Designing a helical binder for a DUF7508 domain

How does a small helical protein grip a surface made mostly of loops? That is the chemical problem at this site on a DUF7508 domain-containing protein from Pseudomonadota. Its glycines offer little but backbone, while the leucines, phenylalanine and methionine around them present hydrophobic patches. All binding effects described here, like the structures behind them, are computed and not measured.

The target sequence: MSIRLDKPFQVLNEENIKPIQGHLGVYQLAEPNGYVIYIGYAGGRSLFGLNSELKKELKQRDGKETLFRYEINMQYISRYEELLMLHQVDFGELPERVQKEHPHKVGRLTPLA

The starting design, an 84-residue minibinder: MDEELAEKMKEILEPILLEEGFTEDQAEDAIVWIFGKLFGSEEMREVLEEIKTEEELERFIERNRSNFKRLGRDFLRELEEQNQ

The predicted pose of the binder on its target:
């Protein structure tokens, strides 16, 4: 069992978001080639959980072709932090948007030289 | 159910859960979890579709107050089980 979020990607659009009704959890956004560009979560402040957050992401992408995948998880904060750590291990840095939004998390991870 | 009624539903449910001893963070998470259960059920979506006004929503929640409290306790139990 992998601790990475390695589920198949789906196209980020209204049709694929619609069946995701609520839920606490985590998600990844990627470019069409599968390169992860963002890692996020949906908690109790999201009215419809993952549905709400993915709708916001779709709007923010402003028509740019985007993939996503998600995991329903009641302990979304710790899972989110785990995914950030794994991304940094795998790619040497956090996604650029995450670094801008959460500069403190960049300083908390110890990269392998 | 439209977003305005869903916002109102959250506003009504939160104090109910707080009275049961939930923290604010627990109540917020529980409500999102509960929405996932309700909107994920075809039977419950049909029931929720018939609610069109805040008055109808308030009556629905009051009629089902004990069921919502039980759903909140189910959330806490599942969270604890996930932690084990």
């Amino acid at each position: 069992m992998s601790i990475r979020l390695d589920k198949p990607f789906q196209v980020l659009n209204e049709e694929n978001i619609k069946p995701i009704q609520g839920h606490l959890g985590v998600y990844q956004l990627a470019e069409p080639n599968g390169y992860v560009i963002y890692i996020g979560y949906a908690g109790g402040r999201s009215l419809f959980g993952l549905n709400s957050e993915l709708k916001k992401e779709l709007k923010q992408r402003d028509g740019k072709e985007t993939l996503f995948r998600y995991e329903i998880n009641m302990q979304y904060i710790s899972r989110y932090e785990e995914l950030l750590m794994l991304h940094q291990v795998d790619f040497g840095e956090l996604p650029e948007r995450v670094q801008k939004e959460h500069p403190h998390k960049v300083g908390r991870l110890t990269p392998l030289a | 159910m439209d977003e305005e009624l869903a916002e109102k539903m959250k506003e009504i449910l939160e104090p109910i859960l707080l009275e049961e001893g939930f923290t604010e963070d627990q109540a917020e998470d529980a409500i999102v979890w509960i929405f996932g259960k309700l909107f994920g059920s075809e039977e419950m979506r049909e029931v929720l579709e018939e609610i069109k006004t805040e008055e109808e929503l308030e009556r629905f929640i009051e009629r089902n107050r004990s069921n919502f409290k039980r759903l909140g306790r189910d959330f806490l139990r599942e969270l604890e089980e996930q932690n084990q």

Initially, binder helix 1 lies against the target's Gly44, Leu47 and Phe48. Helix 2 also reaches the target's Leu24 and Tyr76, and helix 4 covers the target's Asn73 to Gln75. Every swap is in the binder, and each step is made on the running best and compared with it.

What happens with E28G + W33V + F35H, all in helix 2?

Result: The predicted effect is positive, and this becomes the running best. Binder Trp33 only grazed target Met74, whereas the smaller Val33 sits against target Leu24. His35 keeps the old phenylalanine's contact with target Phe48, and its polar ring hydrogen-bonds to the backbone of target Leu47. Gly28 largely gives up the glutamate's contact with target Gly44. Less bulk may let the helix settle closer, but no single swap can take the credit.

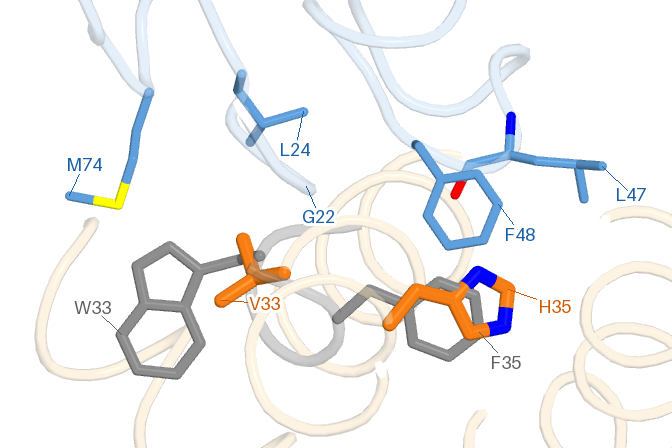
F35H and W33V near target Gly22, Leu24, Leu47, Phe48 and Met74, with old side chains gray, new ones orange and target residues blue. These views use one predicted model apiece and draw its polar contacts as dashes; the discussion ignores those that don't recur across predictions.

How does the design respond to A6L + E46R + F68L, in helices 1, 3 and 4?

Result: The set is predicted to be tolerated, with no clear change, and is not kept. Binder Ala6 touched target Leu47 and Phe48, while Leu6 touches only the former. Binder positions 46 and 68 have no lasting target contact before or after. The hydrogen bonds from binder His35 to target Leu47 and binder Gln82 to target Asn73 disappear, suggesting that neither is essential.

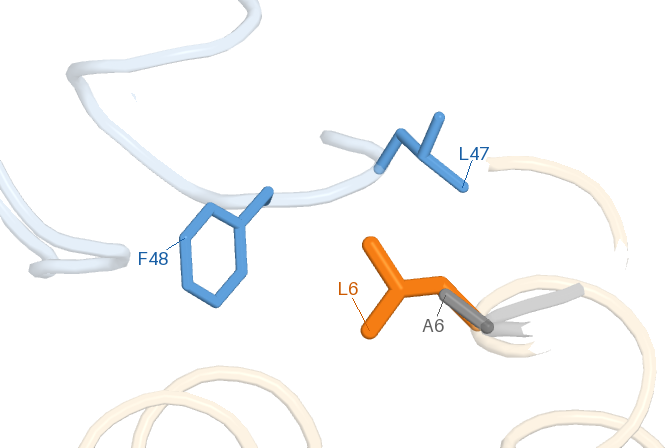
A6L beside target Leu47 and Phe48.

What comes of E7K + N83S, in helices 1 and 4?

Result: Here the predicted effect is negative. Despite the charge reversal, binder Lys7 rests on target Leu47 as the glutamate did. The shorter Ser83 loses the asparagine's hydrogen bond to target Gln75, a plausible source of the cost.

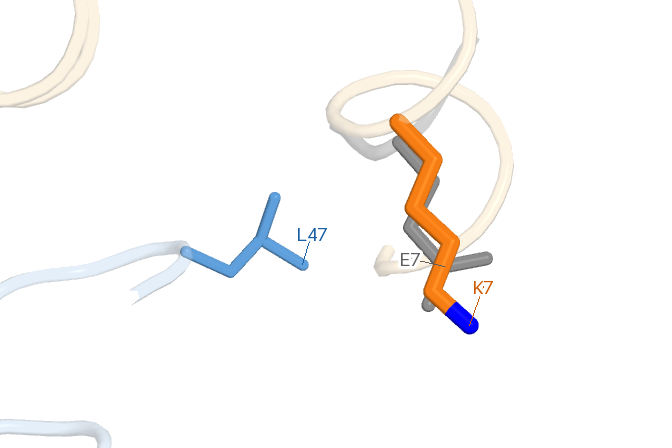
E7K beside target Leu47.

And D29N + V32M + F75Y, in helices 2 and 4?

Result: This combination is predicted to be severely damaging, and the binder can no longer be placed reliably. Binder Asp29 had hydrogen-bonded to target Tyr76 and the backbone of target Gly44. Binder Val32 had fitted against target Gly22, Leu24 and Gly44, and binder Phe75 against target Leu24 and Met74. The lost charge, the longer methionine or the added hydroxyl could each be responsible.

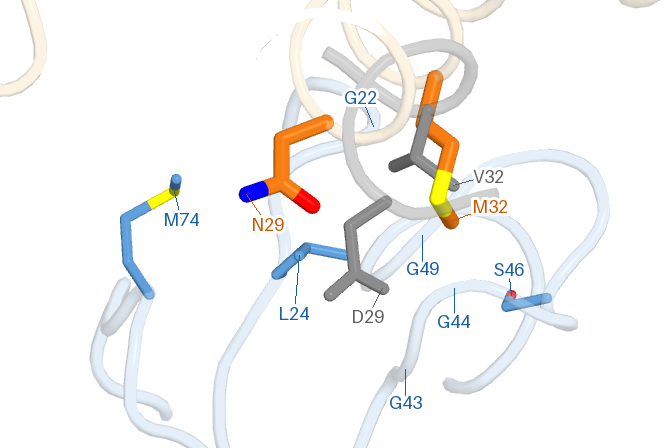
V32M and D29N with target residues including Gly22, Leu24, Gly43 and Gly44.

How does K10A + Q82S fare, in helices 1 and 4?

Result: The pair is predicted to be damaging. Alanine cannot replace the hydrogen bond from binder Lys10 to the backbone of target Gly44. Binder Ser82 finds a hydrogen bond to target Gln75 but gives up the glutamine's contacts with target Asn73 and Met74. Both swaps shorten the binder's reach, which may explain the decline.

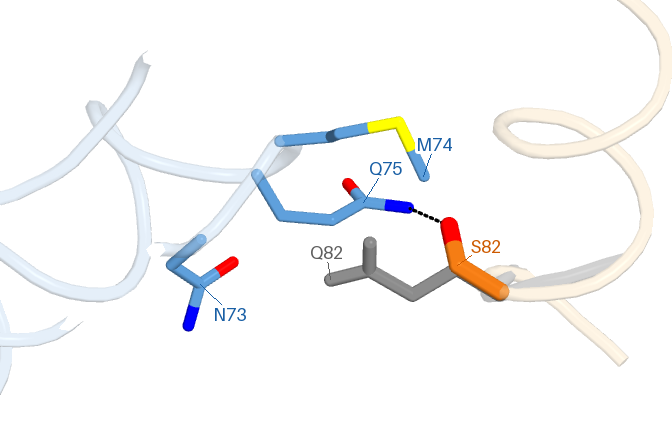
Q82S near target Asn73, Met74 and Gln75.

What follows from E3D + V32L + H35S, in helices 1 and 2?

Result: A strongly negative effect is predicted, with no trustworthy placement of the binder. Binder Glu3 only brushed target Leu47 and Phe48, so the other swaps are likelier causes. Leu32 adds bulk where valine sat close to the target's glycines, and Ser35 removes the ring that lay on target Phe48.

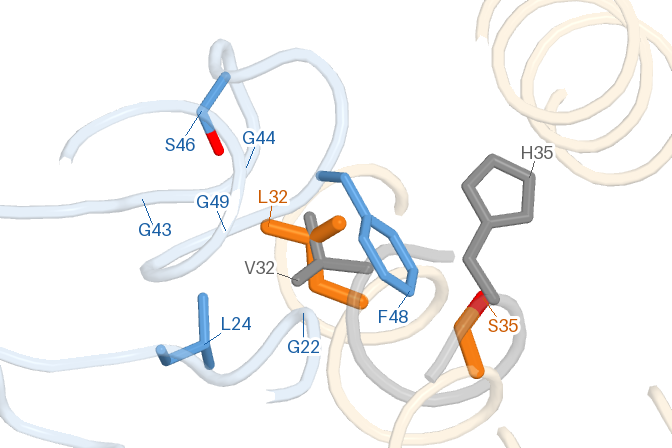
V32L and H35S with target residues including Gly22, Leu24, Gly44 and Phe48.

What does E7I + D29E do, in helices 1 and 2?

Result: The predicted effect is strongly negative. Binder Ile7 keeps the contact with target Leu47. Glu29 retains the aspartate's charge, its contact with target Leu24 and its hydrogen bond to target Tyr76, but loses the bond to the backbone of target Gly44. An extra methylene probably puts the carboxylate out of position to serve both partners.

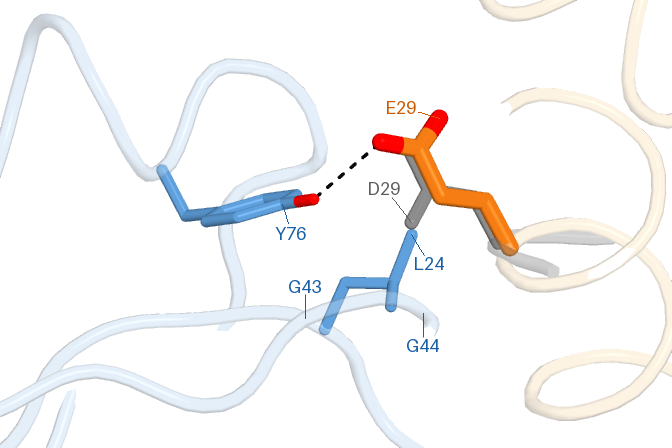
D29E among target Leu24, Gly43, Gly44 and Tyr76.

How about D2K + L79H + Q82D, near the amino terminus and in helix 4?

Result: These swaps are predicted to be highly damaging. Binder Lys2 lies on target Phe48, which the aspartate hardly reached. His79 stays on target Met74 and turns the leucine's contact with target Gln75 into a hydrogen bond. Asp82, however, loses the bond to target Asn73 and most of its contact with target Met74. More polar surroundings may suit that methionine poorly.

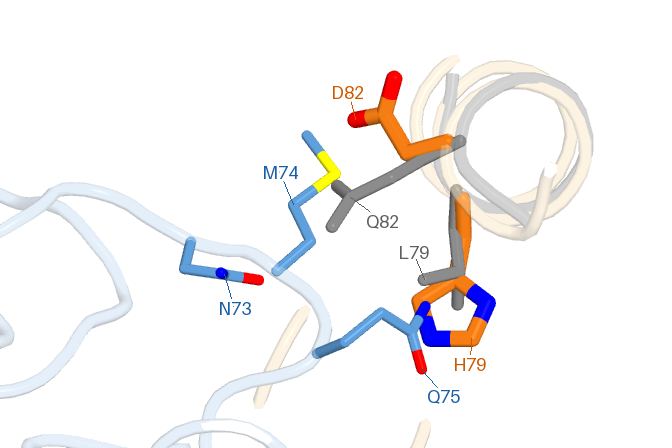
L79H and Q82D near target Asn73, Met74 and Gln75.

Where does K10Q + L79M lead, in helices 1 and 4?

Result: The prediction is for a negative effect. Binder Gln10, shorter than lysine and uncharged, loses the backbone hydrogen bond to target Gly44. Met79 still meets target Met74 but lacks the leucine's contact with target Gln75. Either loss could matter.

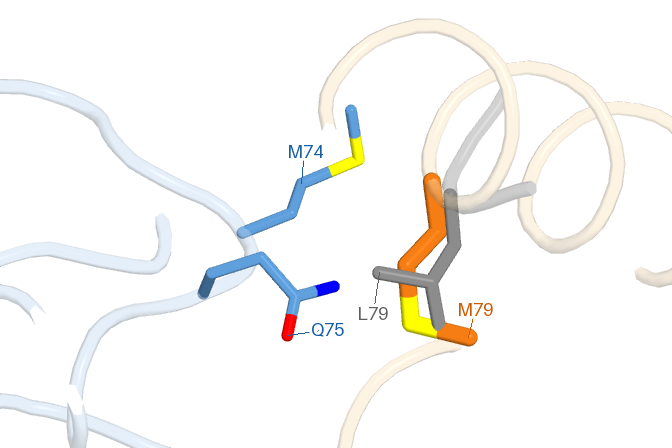
L79M beside target Met74 and Gln75.

What is the effect of G28H + D29H, neighbors in helix 2?

Result: It is predicted to be severely damaging, and the binder's position becomes uncertain. Two rings now occupy a stretch that faced target Gly44 with only a glycine and an aspartate. Crowding is plausible, as is loss of the carboxylate that bridged target Gly44 and Tyr76.

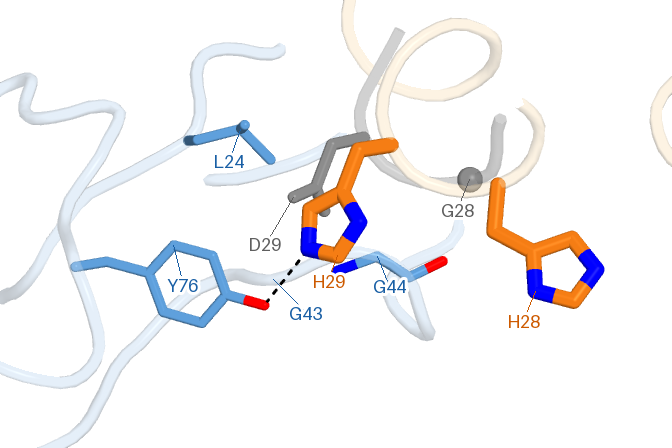
D29H and G28H near target Leu24, Gly43, Gly44 and Tyr76.

What happens with F75I + Q82E, both in helix 4?

Result: The predicted effect is negative by a wide margin. Binder Phe75 spanned target Leu24 and Met74, whereas Ile75 only skims the methionine, so being hydrophobic does not seem enough here. Binder Glu82 stays against target Met74 but loses the hydrogen bond to target Asn73 and adds a charge.

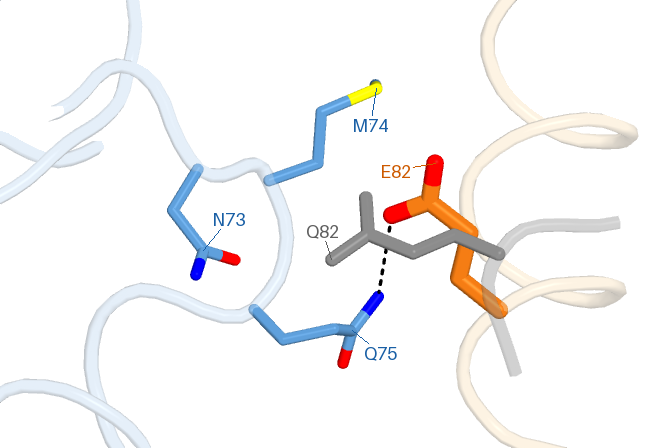
Q82E near target Asn73, Met74 and Gln75.

How does F39K + F75Y + N83Y fare, in helices 2 and 4?

Result: The trio is predicted to be very damaging. Binder Lys39 abandons the phenylalanine's contact with target Phe48 and just brushes target Gln21. Tyr75 keeps target Met74 but loses target Leu24, perhaps because its hydroxyl shifts the ring. Tyr83 leans on target Gln75 without the asparagine's hydrogen bond. Binder Lys10 gains a bond to the backbone of target Ser46, which apparently cannot compensate.

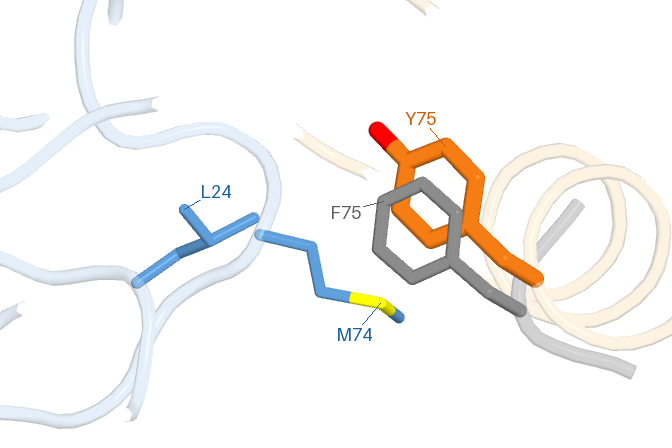
F75Y beside target Leu24 and Met74.

And E3R + V32F + Q82K, in helices 1, 2 and 4?

Result: A large negative effect is predicted, and no dependable binding arrangement emerges. Binder Phe32 probably cannot fit where valine nestled against target Gly22, Leu24 and Gly44. The positive charges added at binder position 3, near target Leu47, and position 82, near target Met74, may also contribute.

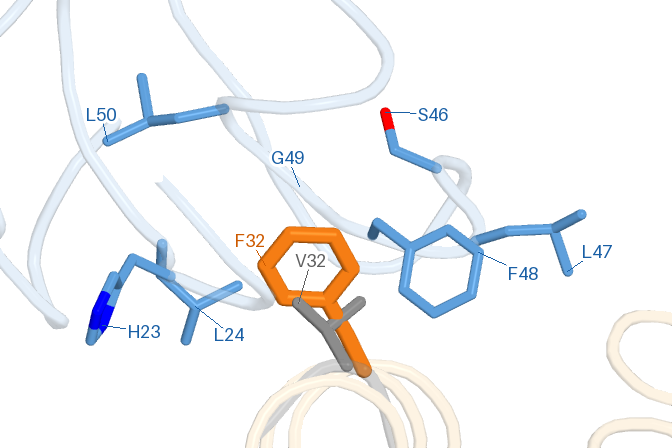
V32F laid onto the earlier design's pose, with target residues including His23, Leu24, Leu47 and Phe48.

What comes of G28E + G36P, both in helix 2?

Result: The pair is predicted to be highly damaging, leaving the binding geometry unresolved. Binder Glu28 restores the starting residue beside target Gly44. Pro36 replaces a glycine that lightly touched target Gln21 and Gly22. Proline lacks the backbone NH that a helix needs, so distortion of helix 2 is a reasonable explanation.

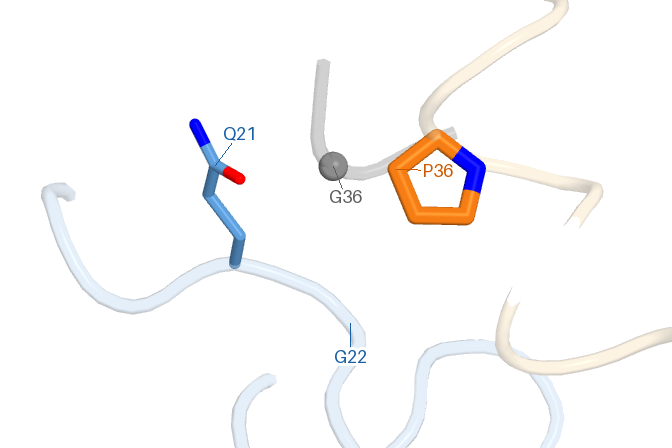
G36P beside target Gln21 and Gly22.

How does the design respond to D29G + F39T + F75V, in helices 2 and 4?

Result: The predicted effect is sharply negative, and the modelled complex is unreliable. All three side chains shrink, removing the carboxylate that held target Gly44 and Tyr76, the ring on target Phe48 and the ring across target Leu24 and Met74. Too little may remain to orient the binder.

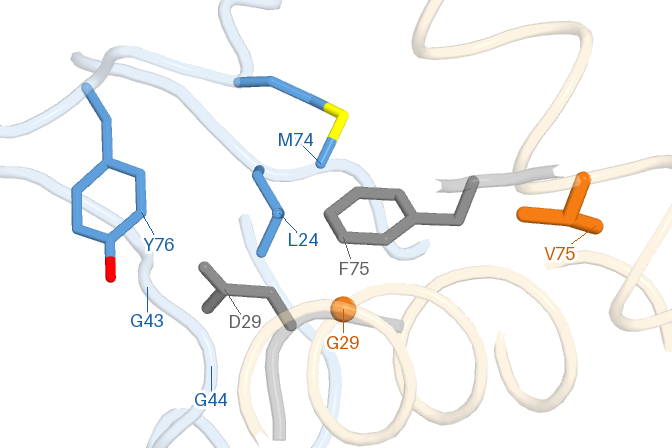
D29G and F75V near target Leu24, Gly44, Met74 and Tyr76.

What does K10M + V32E do, in helices 1 and 2?

Result: It is predicted to be severely damaging, with the binder's placement in doubt. Binder Met10 has no amine for the hydrogen bond to the backbone of target Gly44. Glu32 puts a longer, charged side chain into the valine's spot against target Leu24, where shedding water would probably be costly.

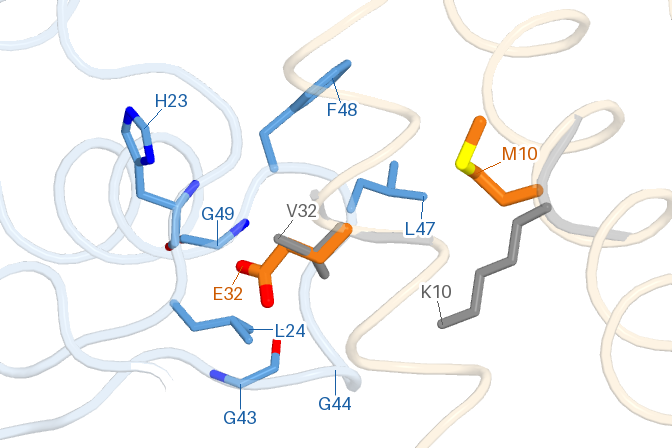
V32E and K10M laid onto the earlier design's pose, with target residues including Leu24, Gly44, Leu47 and Phe48.

What follows from G36Q + F68L, in helices 2 and 4?

Result: The pair is predicted to be advantageous and becomes the running best. Where binder Gly36 hardly reached the target, Gln36 hydrogen-bonds to target Gln21 and lies along target Gly22 and His23. Glutamine also suits a helix better than glycine. Binder Val32 loses contact with target Gly22, and binder Gln82 its bond to target Asn73. Leu68, like the phenylalanine before it, stays off the target and appeared earlier in a neutral step. G36Q is therefore the likelier cause, though it is never tested alone.

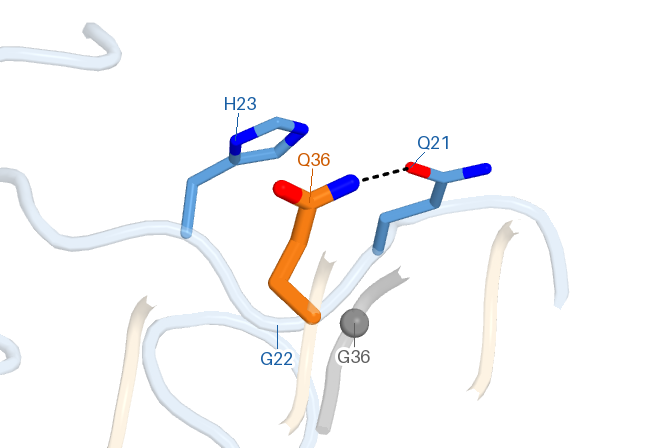
G36Q beside target Gln21, Gly22 and His23.

The best design overall carries E28G + W33V + F35H + G36Q + F68L. It is predicted to be far better than the start, and its interface is modelled with confidence.

The final sequence: MDEELAEKMKEILEPILLEEGFTEDQAGDAIVVIHQKLFGSEEMREVLEEIKTEEELERFIERNRSNLKRLGRDFLRELEEQNQ

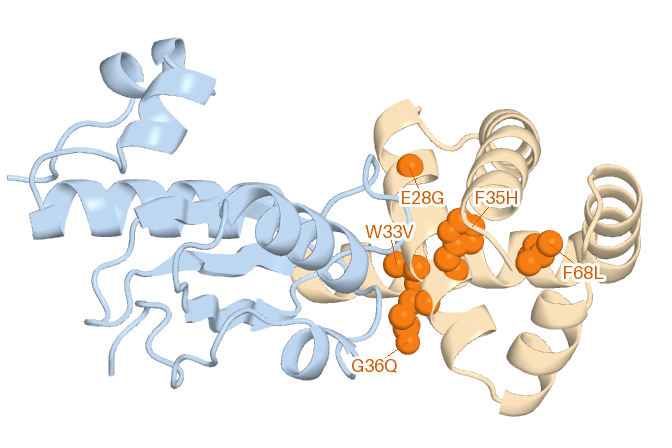
The whole final complex, with the target pale blue, the binder pale orange and side chains that differ from the start as orange spheres.

So what does this target want from a binder? Since every step combines swaps, the preferences at single positions are inferences. The predictions favor a closely fitting helix 2, with a short carboxylate, Asp29, bridging target Gly44 and Tyr76, and small hydrophobic side chains, Val32 and Val33, against target Leu24. Binder Gly28 and His35 belong to the favored arrangement, as does an amide of glutamine's reach at position 36, facing target Gln21.

Around that center, the predictions favor aromatic rings in the binder, Phe39 on target Phe48 and Phe75 across target Leu24 and Met74. They also favor binder Lys10 reaching the backbone of target Gly44, with binder Leu79, Gln82 and Asn83 covering target Met74 and Gln75. They argue against replacing binder Asp29 or Phe75 even with close relatives, adding bulk or charge at position 32, adding charge at position 82, and putting proline in helix 2.